The target is the ABC transporter related protein from Ferrimonas balearica.

Target sequence: MIKVENLLYSIGSNTIIKNLSLEFGHGDTLVTGPNGCGKTTLLMIICGLINPTRGSVTVDKAFQSGTQTFSLSTEAITPPQNFTASQLLSLFNRYNHVDAERQCELIDKTEMCQFLNFNIGELSTGSKKKLSLITAISKRSKILLLDEPFNGLDNESLLVFESTLSDDTRGKIIVDHNNKLKINNTFHLG

Starting binder sequence: MEEEEEKEAAKKVEKLRKKLRKDIKKFGFSPEEIEKSVFKLIFYFFFGDGDPAVRRFLARLFRRL

Predicted starting complex, target first:
Amino acid sequence: MIKVENLLYSIGSNTIIKNLSLEFGHGDTLVTGPNGCGKTTLLMIICGLINPTRGSVTVDKAFQSGTQTFSLSTEAITPPQNFTASQLLSLFNRYNHVDAERQCELIDKTEMCQFLNFNIGELSTGSKKKLSLITAISKRSKILLLDEPFNGLDNESLLVFESTLSDDTRGKIIVDHNNKLKINNTFHLG
Amino acid sequence: MEEEEEKEAAKKVEKLRKKLRKDIKKFGFSPEEIEKSVFKLIFYFFFGDGDPAVRRFLARLFRRL
């Protein structure tokens, strides 16, 4: 699915990722490691939001043809805080190809409907996480990149997203610093 | 050729900025809030996913910190 070769990423003299090579297969992969070891930066390089200093990321052609390739859920990229959740969803759906039925179902099952008229800045950390996951999962992408997807969720929402992601046949790269997830293919970064 | 590709990517990004600005105005934000929001939304939405030239252009812009 994705091949990472001799990846280096530095900001000035500070090296964040040093000589990393790995391959992500068709199924799901868990990336673990201590905080600050470059897990979030790796996801952003994979989806092309950051260019590596050296090395390459290669995505199989089957995942590049004629569609949006990636979904990303991360706290490192935040929407404007003065927007309502409803305004953000409206814009997201206008600028992306989304499964509207799936999006509505996730909003209902995670009890986010009552917060749609709230400003994003007024949402709890858990509600912000739900909104991020709902947009990422409902986007008609080929590959899911999920940065700490279960951290800060209430138990009910955790069960909804676990079930939803378990049934999702797309390849997933999931980053978790606590190694709390049970995924067969695991890579430790650090 | 890379210069021509970058010019085309810049044009696509500018068209996106104009469209986003127009859509956001409907929400009643101040001009300052609109400009800050357009920048954040470009990266939040992954504009140009599926267009490598636009992705490379945005990645260079993001690198400016």

All structures here are computed rather than measured, so every effect on binding is a prediction.

Problem. Binder G48, in a loop, makes no steady contact with the target. Is G48D predicted to be good or bad for binding?

Solution. Good, and this candidate becomes the parent, the design that later swaps build on. D48 rests against target T69 and hydrogen bonds to the backbone of T69 and F70. Its carboxylate probably anchors the loop where glycine had no side chain to offer.

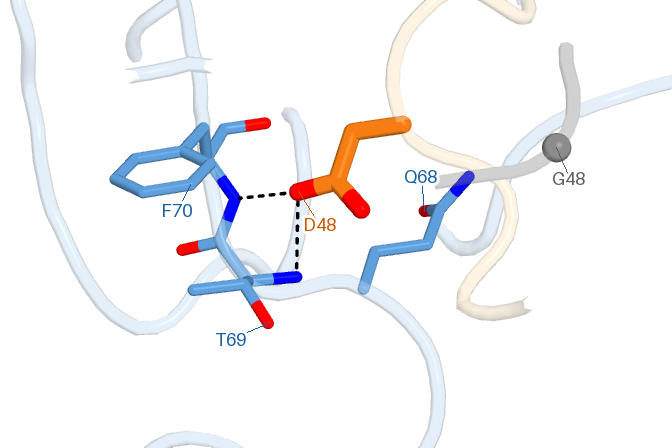
G48D beside target Q68, T69 and F70, with the old binder laid onto the new pose (old side chain gray, new orange, target blue). Only one of the repeated predictions is pictured each time, with dashes for its possible hydrogen bonds; the text counts only contacts that most of the models share.

Problem. Binder loop residue F47 touches target C47 and L72, while F62 in helix 3 touches target M44 and L49. State whether F47Y+F62W is predicted to be favourable or unfavourable for binding.

Solution. Favourable, and both swaps are kept. Y47 adds target L49, F70 and S71 and hydrogen bonds to the L72 backbone. W62 lies against target M44, A76 and I77. An added hydroxyl and a broader ring could each help, but their effects cannot be separated.

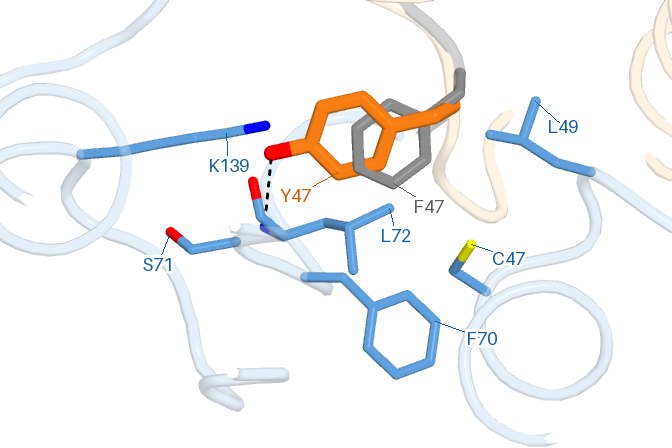
F47Y with target C47, L49, F70, S71, L72 and K139.

Problem. In binder helix 1, L20 touches target Y95, and F27 touches F83, Q87 and L91. Binder Y47 holds the contacts just described. Is L20Y+F27L+Y47W predicted to enhance binding?

Solution. No, predicted binding falls sharply, and the parent stays. Y20 remains on Y95, but L27 loses F83. W47 gives up the tyrosine's contacts and only grazes target Q68 and Y95. The bulkier ring may not fit, though any of the swaps could contribute.

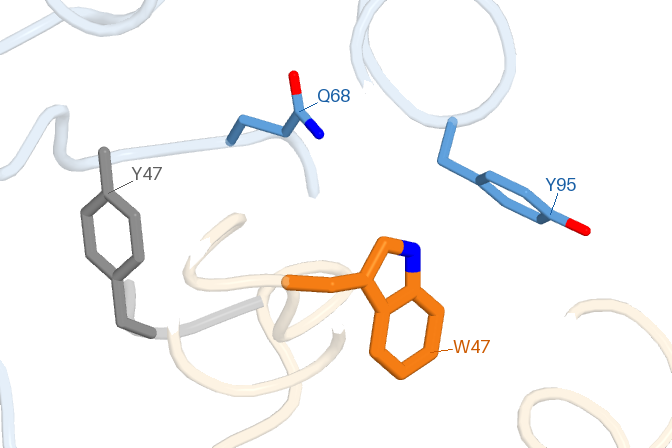
Y47W with target Q68 and Y95, the old binder laid onto the new pose.

Problem. Binder L16 in helix 1 touches target Y95, and S37 in helix 2 touches P80 and F83. Good or bad for predicted binding: L16V+S37G?

Solution. Neither, so the parent is unchanged. Both smaller residues only brush their former partners, which suggests that these contacts contribute little.

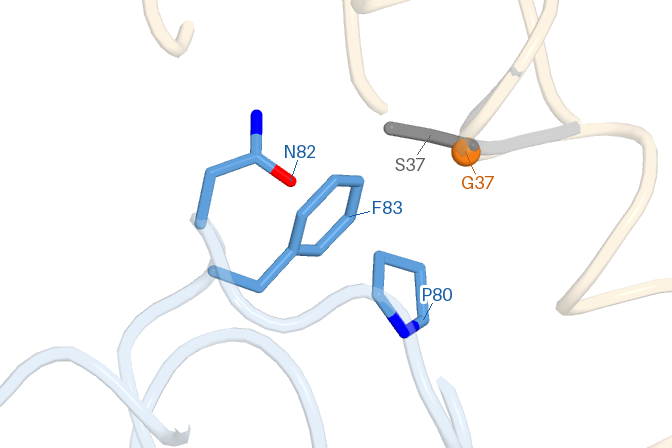
S37G near target P80, N82 and F83.

Problem. Binder F45 in helix 2 sits against target L88, L91, F92 and Y95. State whether F45L is expected to be favourable or unfavourable for binding.

Solution. Unfavourable, and it is dropped. L45 gains a backbone hydrogen bond with target N96 but loses L88, while binder Y47 loses target C47 and L49. Leucine probably fills this hydrophobic patch less well than a phenyl ring.

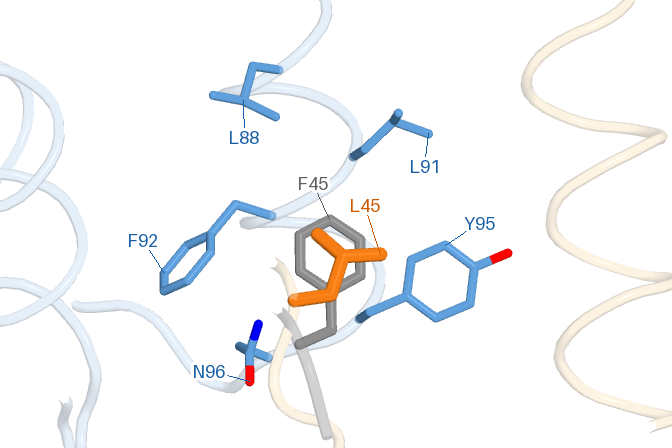
F45L with target L88, L91, F92, Y95 and N96.

Problem. Binder R56 in helix 3 only grazes target N51. Does R56H enhance predicted binding?

Solution. No, predicted binding is about the same, and the parent stands. H56 hydrogen bonds to N51, but a bond at the rim may be worth little more than the bonds to water it replaces.

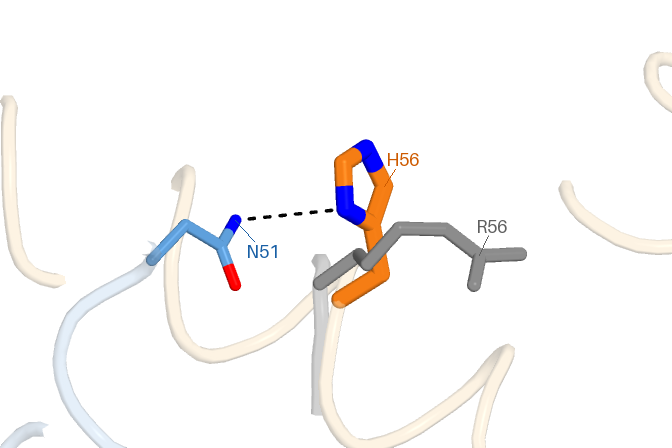
R56H beside target N51.

Problem. Binder L20 touches target Y95, F45 occupies the patch around L91 and F92, and R55 in helix 3 brushes target C47 and G48. Is L20F+F45M+R55E expected to be good or bad for binding?

Solution. Very bad, and it is discarded. The binder can no longer be placed reliably, so there are no new contacts to read. Losing the F45 ring is a plausible cause, given F45L, but the other swaps may share the blame.

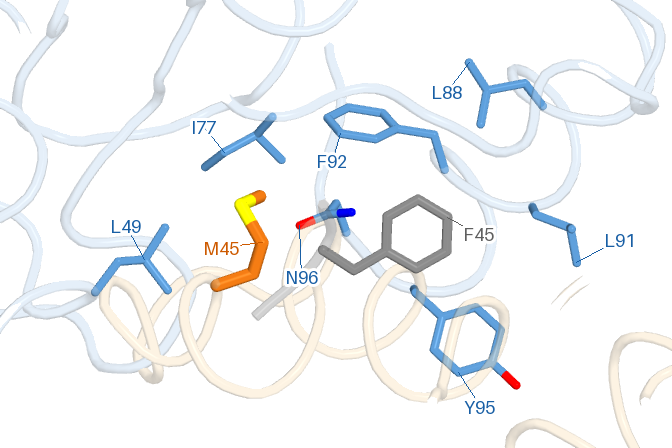
F45M laid onto the earlier design's pose, with target L49, I77, L88, L91, F92, Y95 and N96.

Problem. Binder D23 in helix 1 forms a salt bridge with target R94 and a hydrogen bond with Y95. Binder F27 touches F83, Q87 and L91, while K40 in helix 2 hydrogen bonds to T78 and touches P80. State whether D23E+F27N+K40L is predicted to be favourable or unfavourable.

Solution. Strongly unfavourable, and the parent stays. The modelled placement becomes uncertain. Glutamate lengthens the acid's reach, asparagine removes a hydrophobic ring, and leucine's side chain cannot hydrogen bond. Any of these could matter.

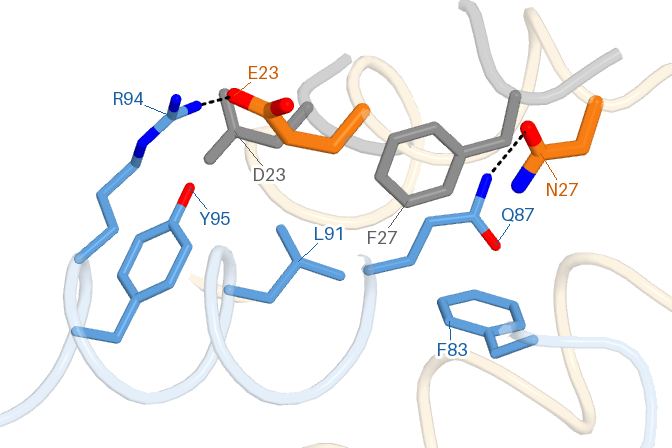
D23E and F27N with target F83, Q87, L91, R94 and Y95.

Problem. In binder helix 2, E33 grazes target N82, while Y44 touches I77, P79, L88 and F92 and hydrogen bonds to T135. Is E33Q+Y44M predicted to enhance binding?

Solution. Yes, it enhances predicted binding and becomes the parent. Q33 still only grazes N82. Binder M44 keeps I77, P79 and L88 but loses F92 and T135. The contacts do not readily explain the gain. Flexible methionine may fit more comfortably, or removing the charge at 33 may help.

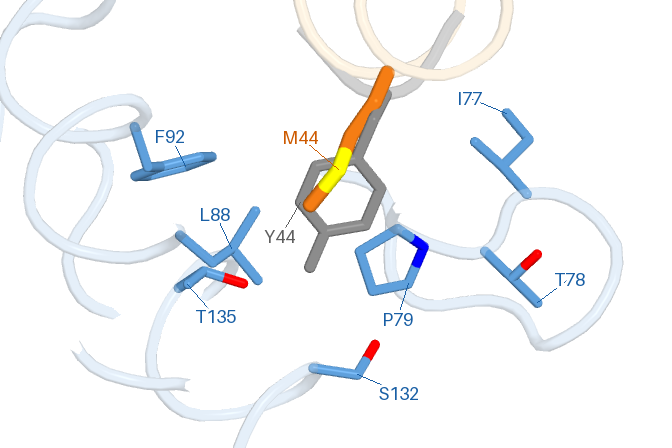
Y44M with target I77, T78, P79, L88, F92, S132 and T135.

Problem. Binder F27 still lies against target F83, Q87 and L91. Good or bad for predicted binding: F27L alone?

Solution. Very bad, and it is dropped. L27 keeps only L91. Binder I24 loses L91, and binder D48 loses a salt bridge that the parent makes with target K139. The ring probably helps seat the whole binder in a way leucine cannot.

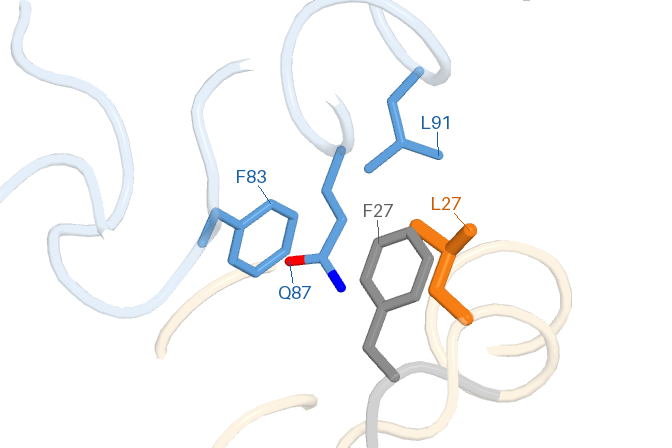
F27L with target F83, Q87 and L91.

Problem. Binder K19 in helix 1 touches target Y95 and shares a backbone hydrogen bond with it. Binder F45 touches L91, F92 and Y95, and L58 in helix 3 brushes target L49. State whether K19R+F45Y+L58I is expected to be favourable or unfavourable.

Solution. Strongly unfavourable, so the parent remains. R19 loses the hydrogen bond and sits near the likewise positive target R94. Y45 shifts to L88 and F92, and I58 has no steady contact. Charge repulsion or a hydroxyl in a hydrophobic patch could be responsible.

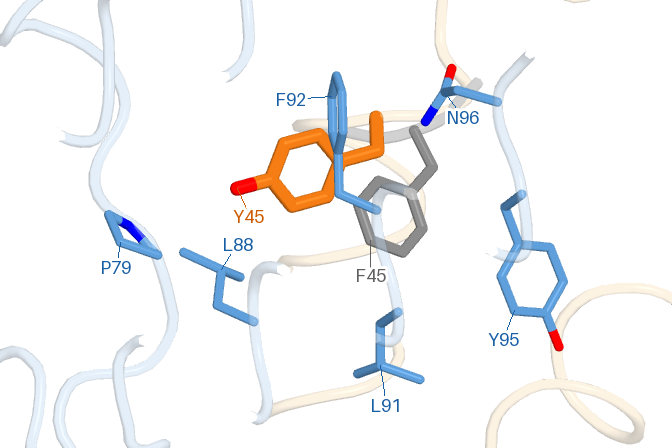
F45Y with target P79, L88, L91, F92, Y95 and N96.

Problem. Binder S37 touches target P80 and F83, while R56 and R63 in helix 3 have no steady partners. Does S37G+R56E+R63S enhance predicted binding?

Solution. Yes, and all three swaps carry forward. G37 only skims P80 and F83, and E56 and S63 make no steady contact. Elsewhere, binder F29 gains target Q87 and Y47 regains target L49, while some other packing is lost. The contacts give no clear explanation. S37G was part of a neutral candidate earlier, so reduced positive charge is one possibility.

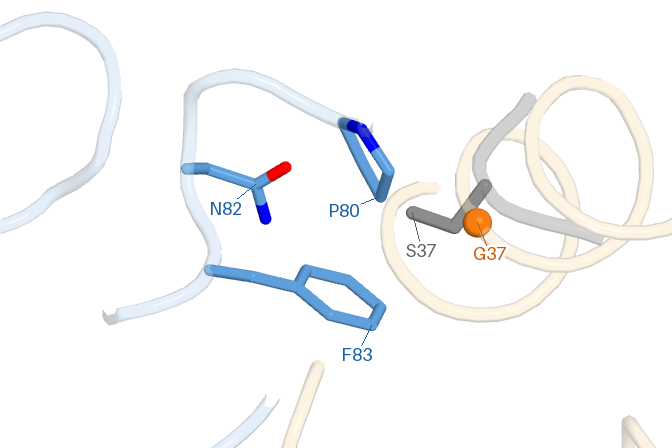
S37G with target P80, N82 and F83.

Problem. Binder K19 still engages target Y95, and F45 touches L91, F92 and Y95. Is K19M+F45Y predicted to be good or bad for binding?

Solution. Very bad, and it is discarded. No reliable binding position emerges. F45Y again accompanies a large predicted loss, which casts suspicion on its hydroxyl, but K19 changes in both candidates too.

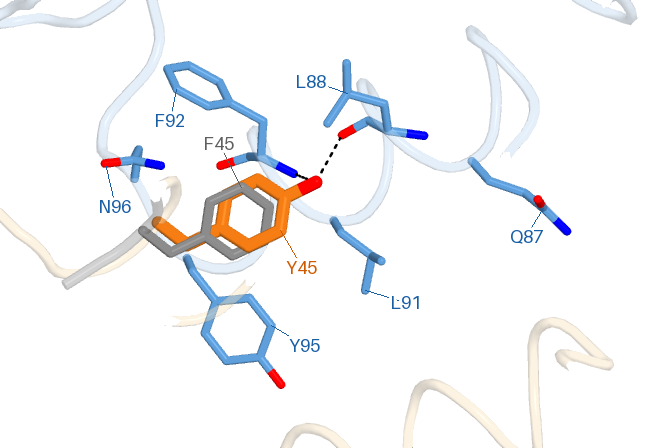
F45Y with target Q87, L88, L91, F92, Y95 and N96.

Problem. Binder R17 in helix 1 and A53 in helix 3 make no steady target contact. State whether R17K+A53L is predicted to be favourable or unfavourable.

Solution. Neither; it looks neutral, and the parent stays. The new residues also stay clear of the target, which probably explains the indifference.

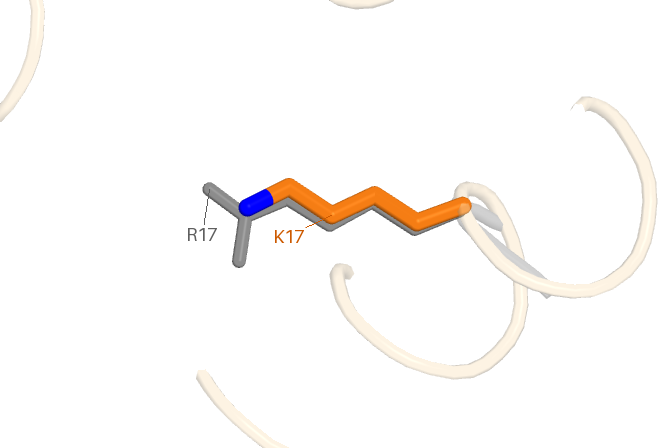
R17K, with no target residue close enough to draw.

Problem. Binder D48 bonds to the backbone of target T69 and F70 and forms a salt bridge with K139. G50, in the same binder loop, brushes target G66 and T67. Is D48L+G50H expected to enhance binding?

Solution. No, predicted binding drops steeply, and both swaps are dropped. The binder has no dependable modelled position. Leucine cannot replace the carboxylate's interactions, which fits the earlier benefit of G48D, although histidine may also strain the loop.

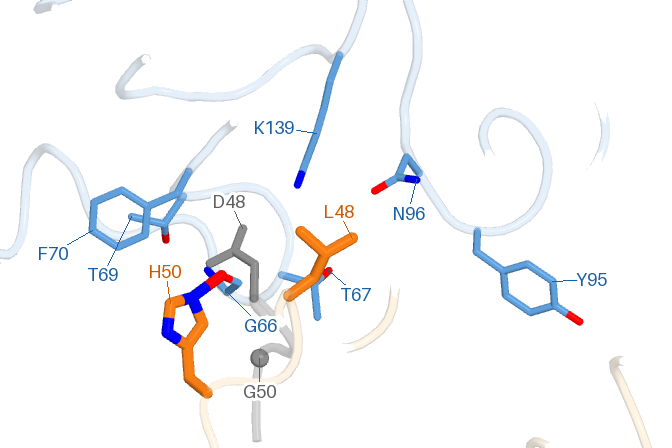
D48L and G50H with target G66, T67, T69, F70, Y95, N96 and K139.

Problem. Binder E6 in helix 1 has no steady contact, F27 touches target Q87 and L91, and binder loop residue D49 grazes T67. Good or bad for predicted binding: E6F+F27L+D49S?

Solution. Very bad, and the parent stands. The swapped positions keep the same partners, so their contacts explain little, though binder Y47 loses a hydrogen bond to the target F70 backbone. F27L is the leading suspect because it caused a large predicted loss alone.

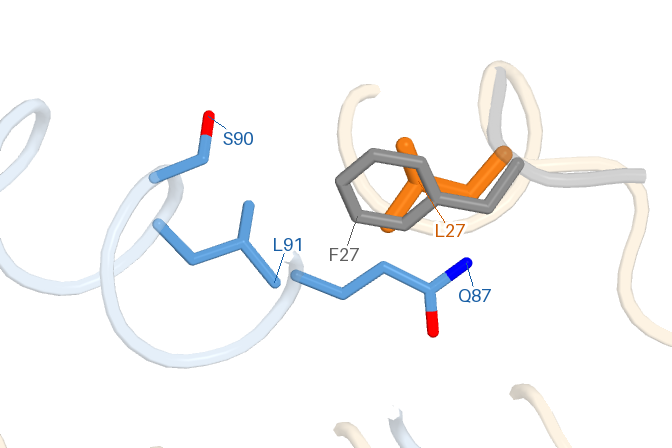
F27L with target Q87, S90 and L91.

The best design carries E33Q+S37G+Y44M+F47Y+G48D+R56E+F62W+R63S. It is predicted to bind far better than the start, with a confidently modelled interface.

Final binder sequence: MEEEEEKEAAKKVEKLRKKLRKDIKKFGFSPEQIEKGVFKLIFMFFYDDGDPAVREFLARLWSRL

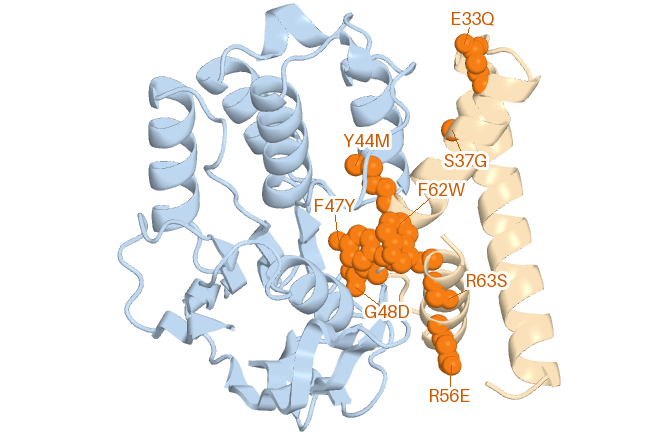
The final complex, with the target pale blue, the binder pale orange and side chains that differ from the start as orange spheres.

The predictions favour phenylalanine at binder positions 27 and 45, against the target's helical surface at Q87, L91, F92 and Y95. Leucine at either position weakens predicted binding on its own, and every other replacement tried there belongs to a much poorer candidate. They also favour aspartate at binder 48, reaching the target's T69 and F70 backbone and K139.

With less certainty, because these swaps came in groups, they favour binder Y47 for packing and backbone hydrogen bonds around target F70 and L72, binder M44 against I77, P79 and L88, and binder W62 against target M44, L49 and I77. Binder K19, L20 and D23 around target R94 and Y95, and K40 at T78, are best retained, though none was tested alone.

The changes to avoid are losing either key phenyl ring and, more tentatively, tyrosine at binder 45, tryptophan at 47 or a nonpolar residue at 48. Peripheral binder positions such as 16, 17, 37, 53 and 56 appear tolerant, and an extra hydrogen bond at the rim need not improve predicted binding.